# A minibinder against an Actinomycetes terminase

The target is a terminase from Actinomycetes.

Target sequence: MDIAPPPPPPKAPSGLGTAGRKLWRAIVVDLDLGPHEELLLTQACRTADILDKLNLEARDADLTVVNSRGDRVANPLLTEQRLQNIVLARLLASLRLPEGVDEDDRMSRPQRRGAARGAYNARRMP

Starting binder sequence: HRRRWSGKRREKVILKILNILMEIADGGNYEKAKTPEEAIEMLKKISPDDMKDIIDYFEKVLKQ

Predicted structure:
Amino acid sequence: MDIAPPPPPPKAPSGLGTAGRKLWRAIVVDLDLGPHEELLLTQACRTADILDKLNLEARDADLTVVNSRGDRVANPLLTEQRLQNIVLARLLASLRLPEGVDEDDRMSRPQRRGAARGAYNARRMP
Amino acid sequence: HRRRWSGKRREKVILKILNILMEIADGGNYEKAKTPEEAIEMLKKISPDDMKDIIDYFEKVLKQ
């Protein structure tokens, strides 16, 4: 084998901004993703770009704004910012980092099935 | 043995992600963290409420 060097990382989806492209490369350079994980990463990268814009706008934003009816209401930028952080957290969790690196060759030790499999030191971690 | 080999690559990727998240949160005026734990502490200082779910996720991931 001496198999050829690893294939190049998958190309980033079109339309990503700076934050999205950085996130894409941070993951795909070091991890191999299956097709469903690439879809999840695409959404995470788009969410990162949205957050980049929201965070920039939110820095100078008032906590409340006057809507078209003249009422003072919570600034929807701040609400959206918080929601997008939650979305990003869920998307990253769905990728199950470090799924690109398997615990290959790790033979499962005899699992403790019913606690009384005997007092083996093999269950101890050195 | 799955000792440090898998964990080392995992930490590398986590650190890259956390530094990107700090750049998004702080606009790039931060010193890049050198460990995932340092990055988490910096995120807690920048935006503890807005990024709580992300911070909680990565703290869990680092504990395995």

All structures and binding outcomes here come from computation, not from experiment.

## Along binder helices 1 and 3

Step 1. After G27N+Y57F, the predicted affinity is far lower than that of the starting design, which remains the baseline. In helix 3, Y57 lies against target L92 and A93 and hydrogen-bonds to the L92 backbone. F57 lacks the hydroxyl and keeps only the A93 contact, while N27, in a binder loop, makes fuller contact with target R59 than glycine does. The missing hydrogen bond is a plausible cause, though the two replacements are not separated.

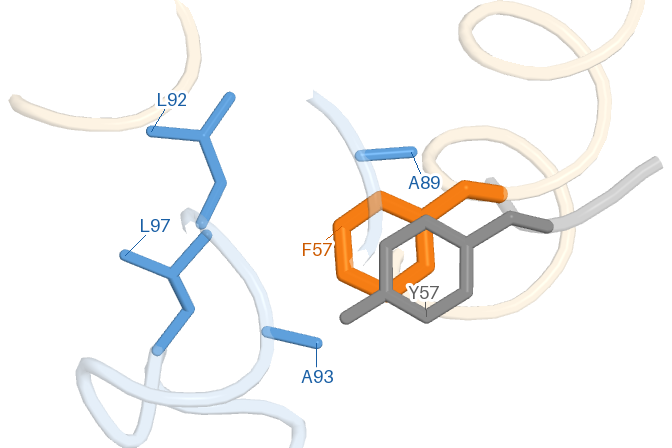
Y57F near target A89, L92, A93 and L97, with the old side chain gray, the new one orange and target residues blue. Here and below, any dashes link polar atoms that lie close in one sampled model; a bond that most other predictions lack is treated as absent in the text.

Step 2. It would seem that R10M+I20L leaves predicted affinity lower, so both are dropped. In helix 1, R10 rests against P98 in a target loop, whereas M10 finds no lasting partner. L20 meets target K22 and L23 just as I20 does. The visible loss is therefore at position 10, although a poorer fit of leucine at 20 cannot be excluded.

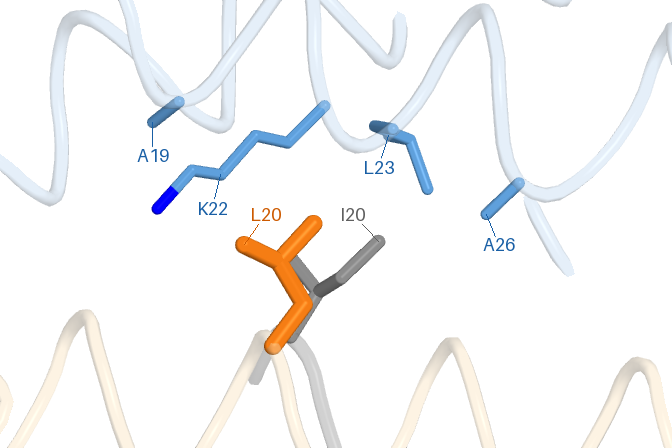
I20L beside target A19, K22, L23 and A26.

Step 3. Modelled binding after R10Y+F58L is much weaker, and the baseline stands. Y10 reaches target L31, G100 and V101, hydrogen-bonding to the backbone of the latter two. However, the smaller L58 in helix 3 gives up the contact F58 has with target L92, the binder shifts, and its K12 loses a salt bridge to target D30. The new contacts apparently do not repay these losses.

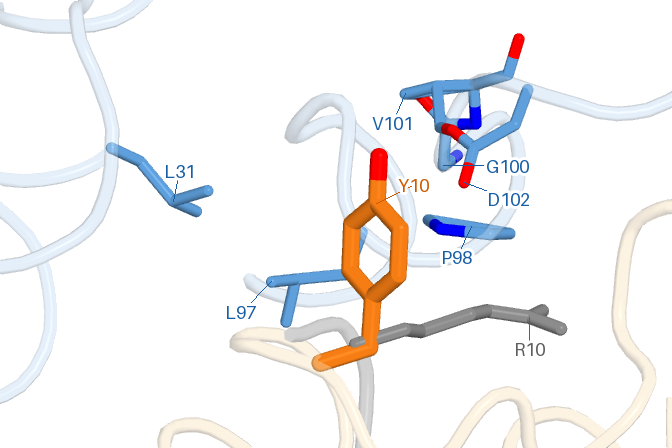
R10Y with target L31, L97, P98, G100, V101 and D102.

Step 4. The binder carrying K16V+F58V is predicted to fall far short of the baseline and is set aside. K16 in helix 1 lies on target A26 and pairs with D30, and F58 touches target L92. Valine has neither the charge of one nor the reach of the other, and it favors helices less. The variant cannot be placed reliably on the target, so these explanations are inferred from the old contacts and general chemistry.

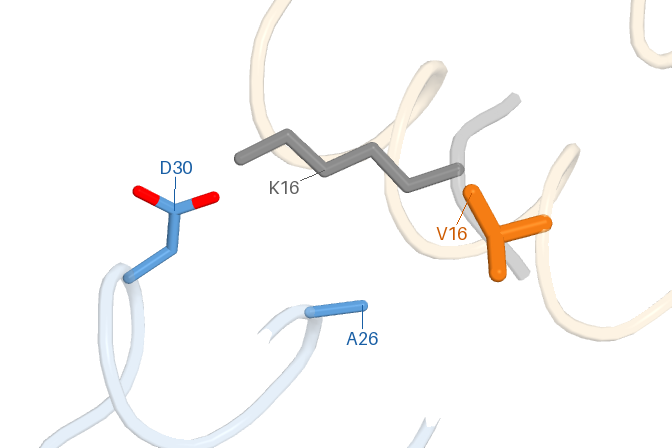
K16V with target A26 and D30.

## Around target N55, N85 and A89

Step 5. R4K+M51Y is expected to raise affinity, and the pair enters the baseline. Position 4, in the binder's N-terminal loop, has no stable partner before or after. In helix 3, M51 only grazes target N85, but Y51 hydrogen-bonds to it and sits against both N85 and A89. Binder D53 also gains contact with target A89. Tyrosine, offering a broad ring and a polar tip, is the likelier contributor, though it is not tested alone.

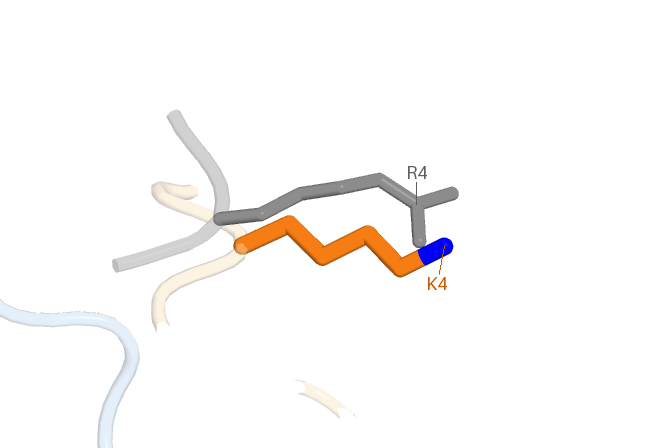
R4K, with no target residue near enough to be drawn.

Step 6. For E23H+I24V, the predicted outcome is a large loss of affinity, and the pair is discarded. In helix 1, H23 loses the salt bridge that E23 makes with target K22. V24 retains target A48, L51 and a backbone hydrogen bond to N55, while trading A19 for L88. The binder moves, its D50 leaving target N85 and its D53 leaving target A89. Losing the charge pair may help unseat both helices.

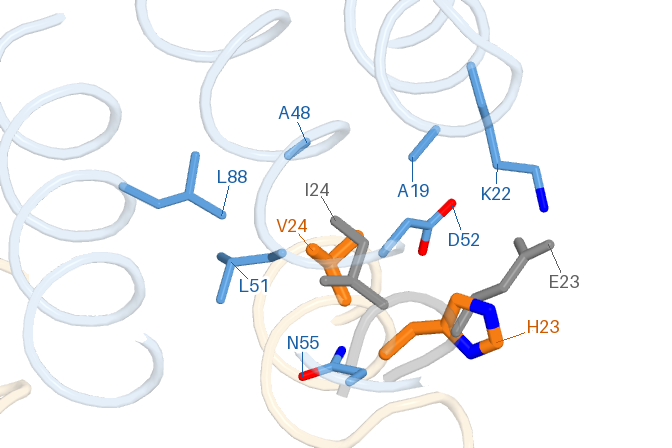
E23H+I24V among target A19, K22, A48, L51, N55 and L88.

Step 7. After G7R+D53A, the computed affinity is about the same, and the baseline is unchanged. Position 7 in helix 1 holds no persistent contact as either residue. A53 gives up the salt bridge from D53 to target R90 but lies against both A89 and R90. This suggests that the bridge is dispensable, or that the small nonpolar side chain makes up for it.

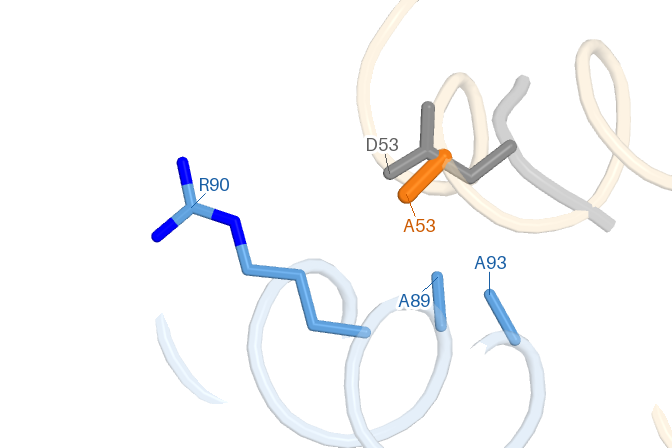
D53A facing target A89, R90 and A93.

## The rim and middle of the interface

Step 8. It would seem that W5M+V61L leaves predicted affinity roughly where it was, and neither replacement is kept. In the N-terminal loop, W5 touches target G100, while M5 settles against D30, L31 and P98. Near the end of helix 3, L61 reaches target L97, where V61 only brushes P98. These rim contacts rearrange without evident benefit.

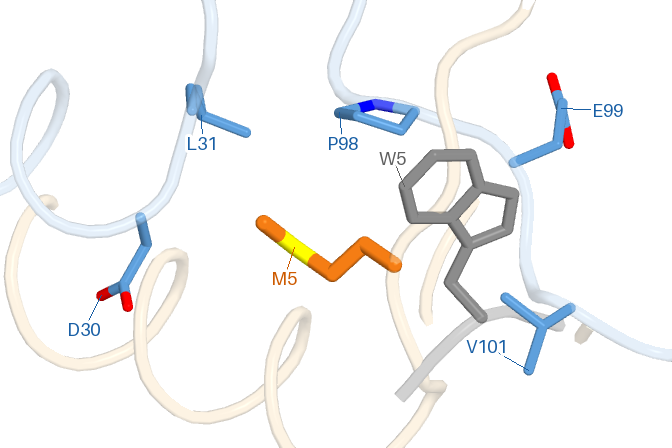
W5M near target D30, L31, P98, E99 and V101, with the old binder overlaid on the new pose.

Step 9. Binding after A25Q+Y51T is predicted to be weaker, so the baseline holds. Q25 in helix 1 gains a hydrogen bond to target N85, but the short T51 loses tyrosine's bond to that residue and its contact with A89. The binder repositions: its Y57 and F58 gain target L92 and its I17 gains L23, while its L21 leaves L92 and its D50 leaves N85. Together with step 5, this supports a role for tyrosine at 51.

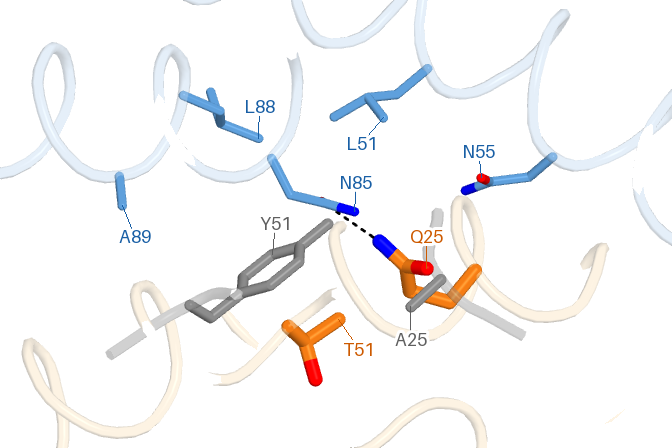
A25Q+Y51T around target L51, N55, N85, L88 and A89.

Step 10. The binder carrying R10L+I54V underperforms the baseline by a wide margin in modelled binding and is dropped. L10 still touches target P98. In helix 3, I54 spans target A89, L92 and A93, whereas V54, one carbon smaller, reaches only A89. Helix 1 gains some contacts, but binder D53 and Y57 lose target A89 and R96, respectively. An underfilled nonpolar patch is a reasonable explanation, though removing the charge at 10 may also matter.

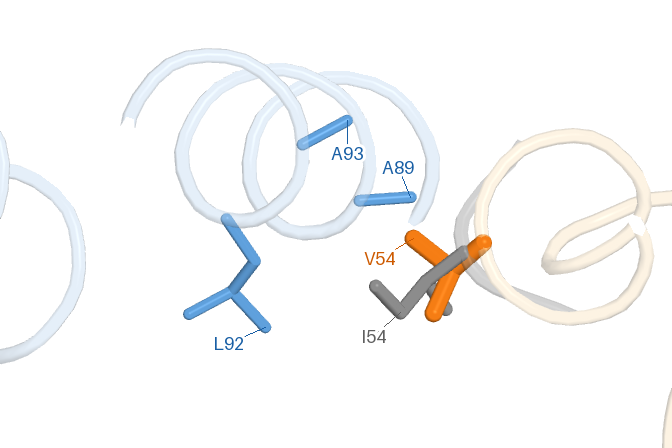
I54V against target A89, L92 and A93.

## The target helix bearing K22 and D30

Step 11. V13A+E23Q is expected to lower affinity and is not carried forward. In helix 1, A13 scarcely reaches target D30, against which V13 rests. Q23 resembles glutamate in size but is neutral, and the salt bridge to target K22 disappears. The binder also shifts, taking its D53 off target A89. As in step 6, a negative charge at 23 looks useful, although both steps include a second replacement.

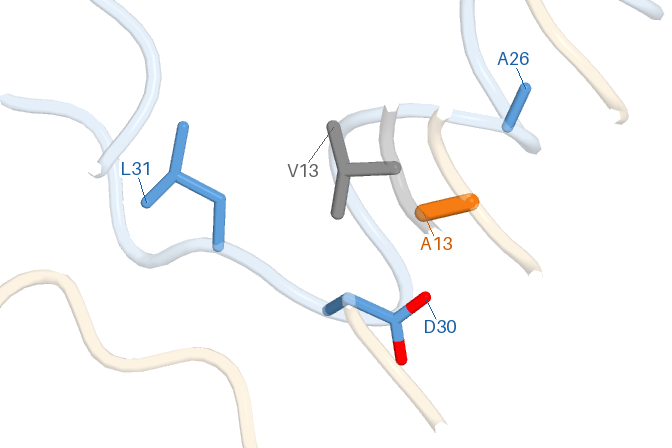
V13A near target A26, D30 and L31.

Step 12. For K16R+S47K, the prediction is a gain of affinity, and both join the baseline. R16 preserves the salt bridge to target D30 and the contact with A26, and adds a hydrogen bond to the A26 backbone. Arginine's guanidinium group can donate hydrogen bonds in several directions, which probably suits this site. Binder loop position 47 only skims target N85 either way, and binder D53 loses its contact with target A89.

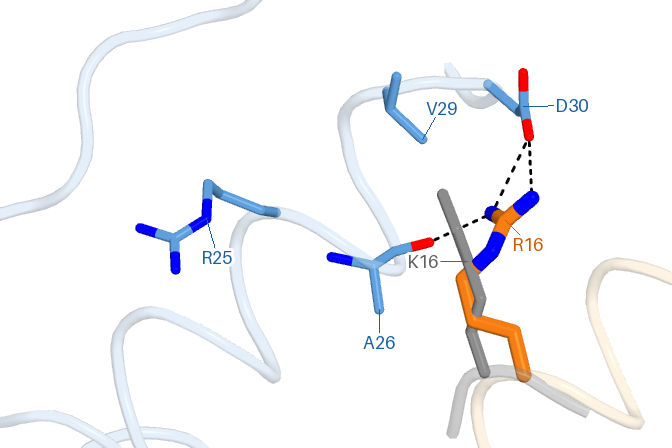
K16R beside target R25, A26, V29 and D30.

## The target loop at R96 to E99 and the neighboring helices

Step 13. After Y57E+V61K, the predicted affinity is far lower, and the baseline stays. Y57 by now lies along target R96 and L97, hydrogen-bonding to the R96 backbone and to E99. E57 touches only target A93. K61 finds target L97 and the L95 backbone, and the shifted binder gains contacts near its N-terminus, but its R10 and I14 leave target P98 and its D50 loses the bond to N85. Glutamate probably cannot stand in for the ring, and target E99 may repel it.

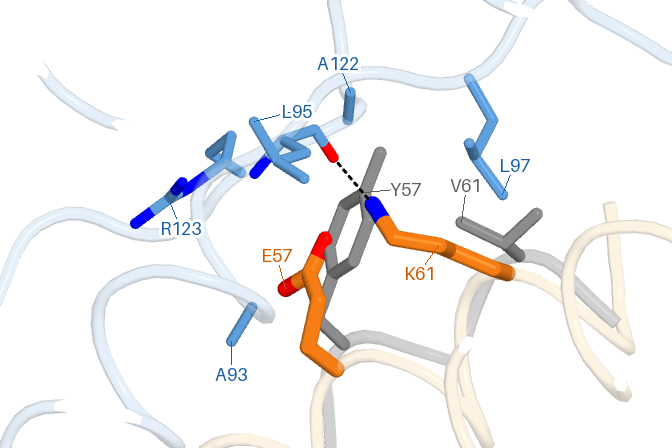
Y57E+V61K with target A93, L95, L97, A122 and R123, the old binder overlaid on the new pose.

Step 14. It would seem that V13L+I24V+D53A leaves predicted affinity higher, and all three pass into the baseline. The longer L13 meets target P98 instead of D30. V24 loses target A48 but keeps L51 and the backbone bond to N55, and A53 exchanges the R90 salt bridge for packing against target A89 and R90. Elsewhere, the backbone of binder A25 bonds to target N85, and binder D50 pairs with target R82.

The smaller side chains may let the helices settle closer, but no single replacement can take the credit. D53A is also part of the neutral step 7, and I24V of the large loss in step 6, so their companions or surroundings appear to matter.

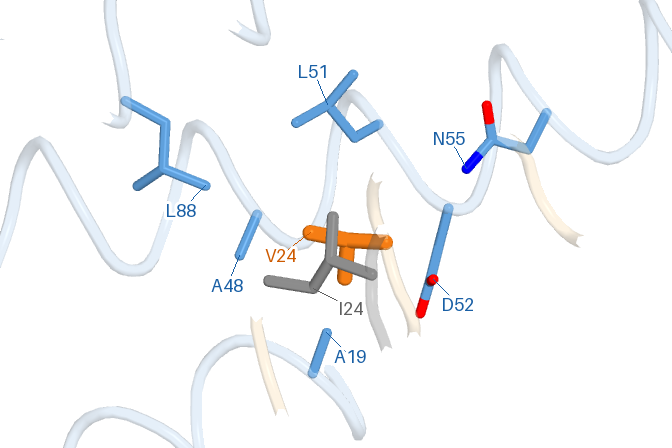
I24V among target A19, A48, L51, D52, N55 and L88.

Step 15. Computed binding after R10N+Y57F is weaker, and neither is retained. N10 leaves target P98 for E99, bonding to its backbone. F57 still touches target R96 but loses L97 and tyrosine's hydrogen bonds to the backbone of both. As in step 1, the hydroxyl seems valuable, plausibly because it satisfies exposed backbone groups that phenylalanine cannot.

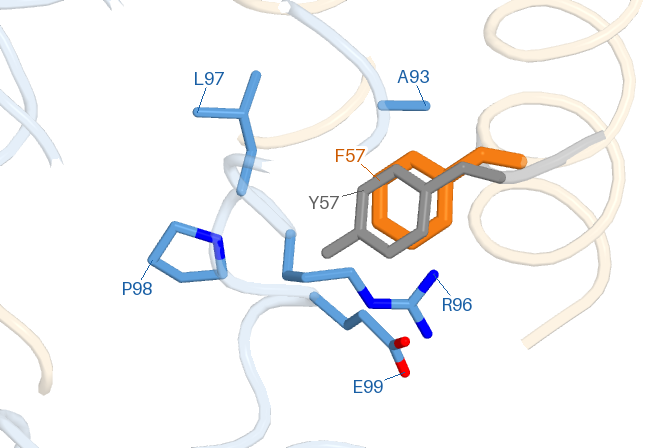
Y57F alongside target A93, R96, L97, P98 and E99.

## Beside target R82 and N85

Step 16. The binder carrying A25H+V61I is predicted to bind far less well than the baseline and is set aside. H25 loses the backbone hydrogen bond from A25 to target N85 and only grazes N55. I61 contacts target L97 in place of P98. The binder shifts, bringing its E23 against target K22 and its Y57 against A93. With the glutamine of step 9, this suggests little room for bulk at 25.

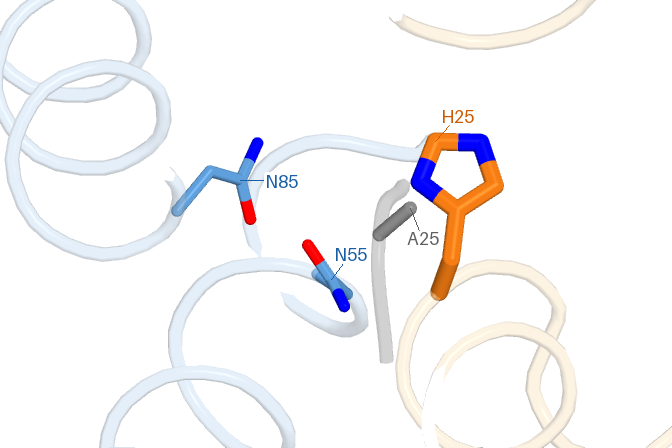
A25H with target N55 and N85.

Step 17. D50E+Y57Q is expected to lower affinity, so the baseline holds. In helix 3, E50 keeps the salt bridge to target R82 and touches N85 and I86, but lacks aspartate's hydrogen bond to N85. Q57 withdraws from target R96 and L97 to A93. Binder A25 and A53 also lose target N85 and A89, respectively. Either replacement could be responsible, since each removes hydrogen bonding.

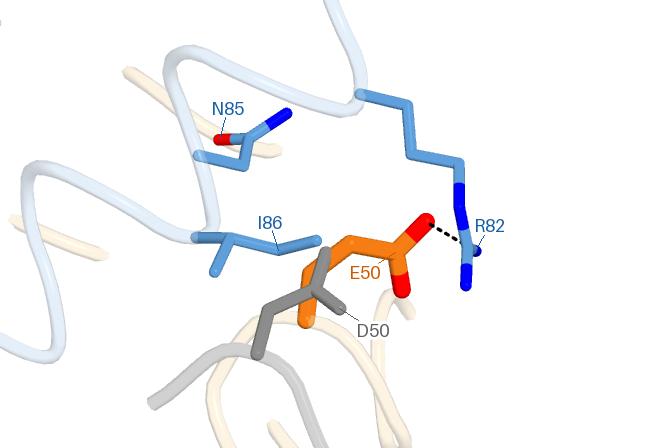
D50E facing target R82, N85 and I86.

## The binder's N-terminal loop and helix 3

Step 18. For W5Y+F58W, the predicted outcome is essentially no change in affinity, and the pair is not adopted. W5 now lies on target D30, L31 and P98, while Y5 keeps L31 and bonds to the D30 backbone. W58 gains a hydrogen bond to the backbone of target L97, but the binder shifts and its Y57 loses the bond to that same residue. Gains and losses may simply cancel.

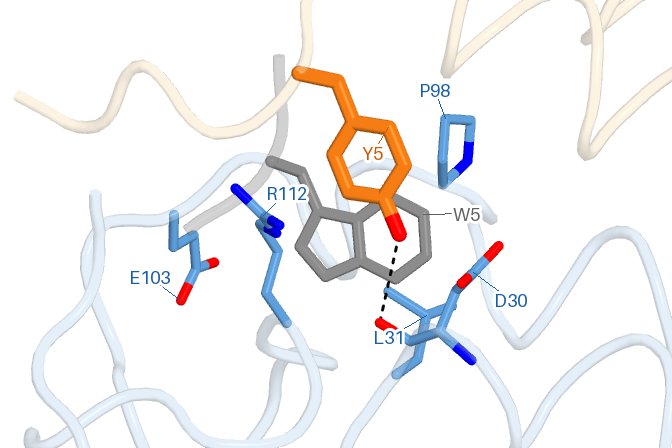
W5Y near target D30, L31, P98, E103 and R112.

Step 19. After R2H+Y57E, the modelled affinity is far lower, and both are dropped. Binder loop position 2 has no lasting contact in either form. E57 loses all of tyrosine's packing and hydrogen bonding to target R96 and L97 and finds no stable substitute. Position 57 is the likely cause, in agreement with step 13.

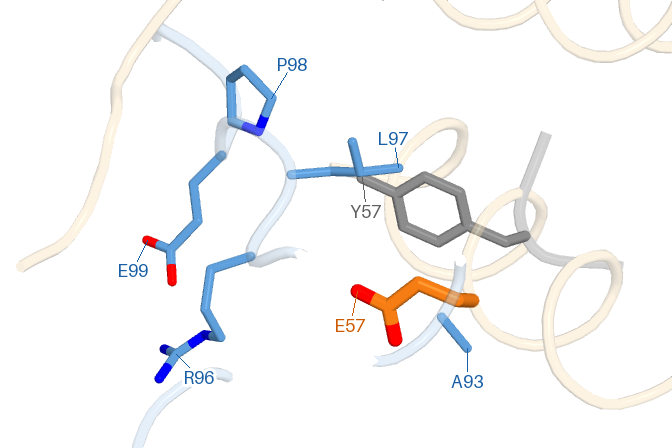
Y57E with target A93, R96, L97, P98 and E99.

## The interface as a whole

The best design is the baseline from step 14, carrying R4K+V13L+K16R+I24V+S47K+M51Y+D53A. Its predicted binding is far better than that of the start, and its interface is modelled with confidence.

Final binder sequence: HRRKWSGKRREKLILRILNILMEVADGGNYEKAKTPEEAIEMLKKIKPDDYKAIIDYFEKVLKQ

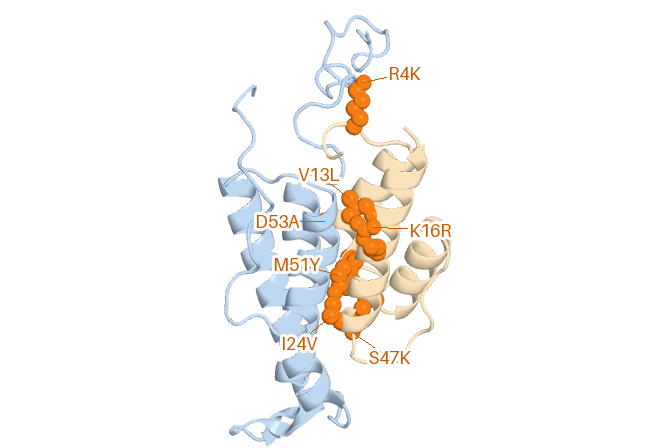
The final complex, with the target pale blue, the binder pale orange and the side chains that differ from the start as orange spheres.

Because replacements always come in groups, preferences at single positions are inferences. On binder helix 1, the predictions favor complementary charges: arginine at 16 for target D30 and the A26 backbone, supported by binder R9, and glutamate at 23 for target K22. Nonpolar side chains fill the space around them, with binder L13 on target P98, I17 on I27, I20 on K22 and L23, L21 on L88 and L92, and V24 on L51. Keeping arginine at 10 and a small alanine at 25 is also favored.

On helix 3, the predictions favor aspartate at 50 for target R82 and N85, tyrosine at 51 for N85, L88 and A89, and isoleucine at 54 across A89, L92 and A93. Alanine suffices at 53. Tyrosine at 57, whose ring and hydroxyl engage target R96 and L97, has the most consistent support, since every variant that replaces it is predicted to bind less well.

Binder position 5 appears tolerant of other large side chains. The predictions argue against neutralizing 23, enlarging 25, shrinking 16, 51, 54 or 58, and giving up the tyrosine at 57.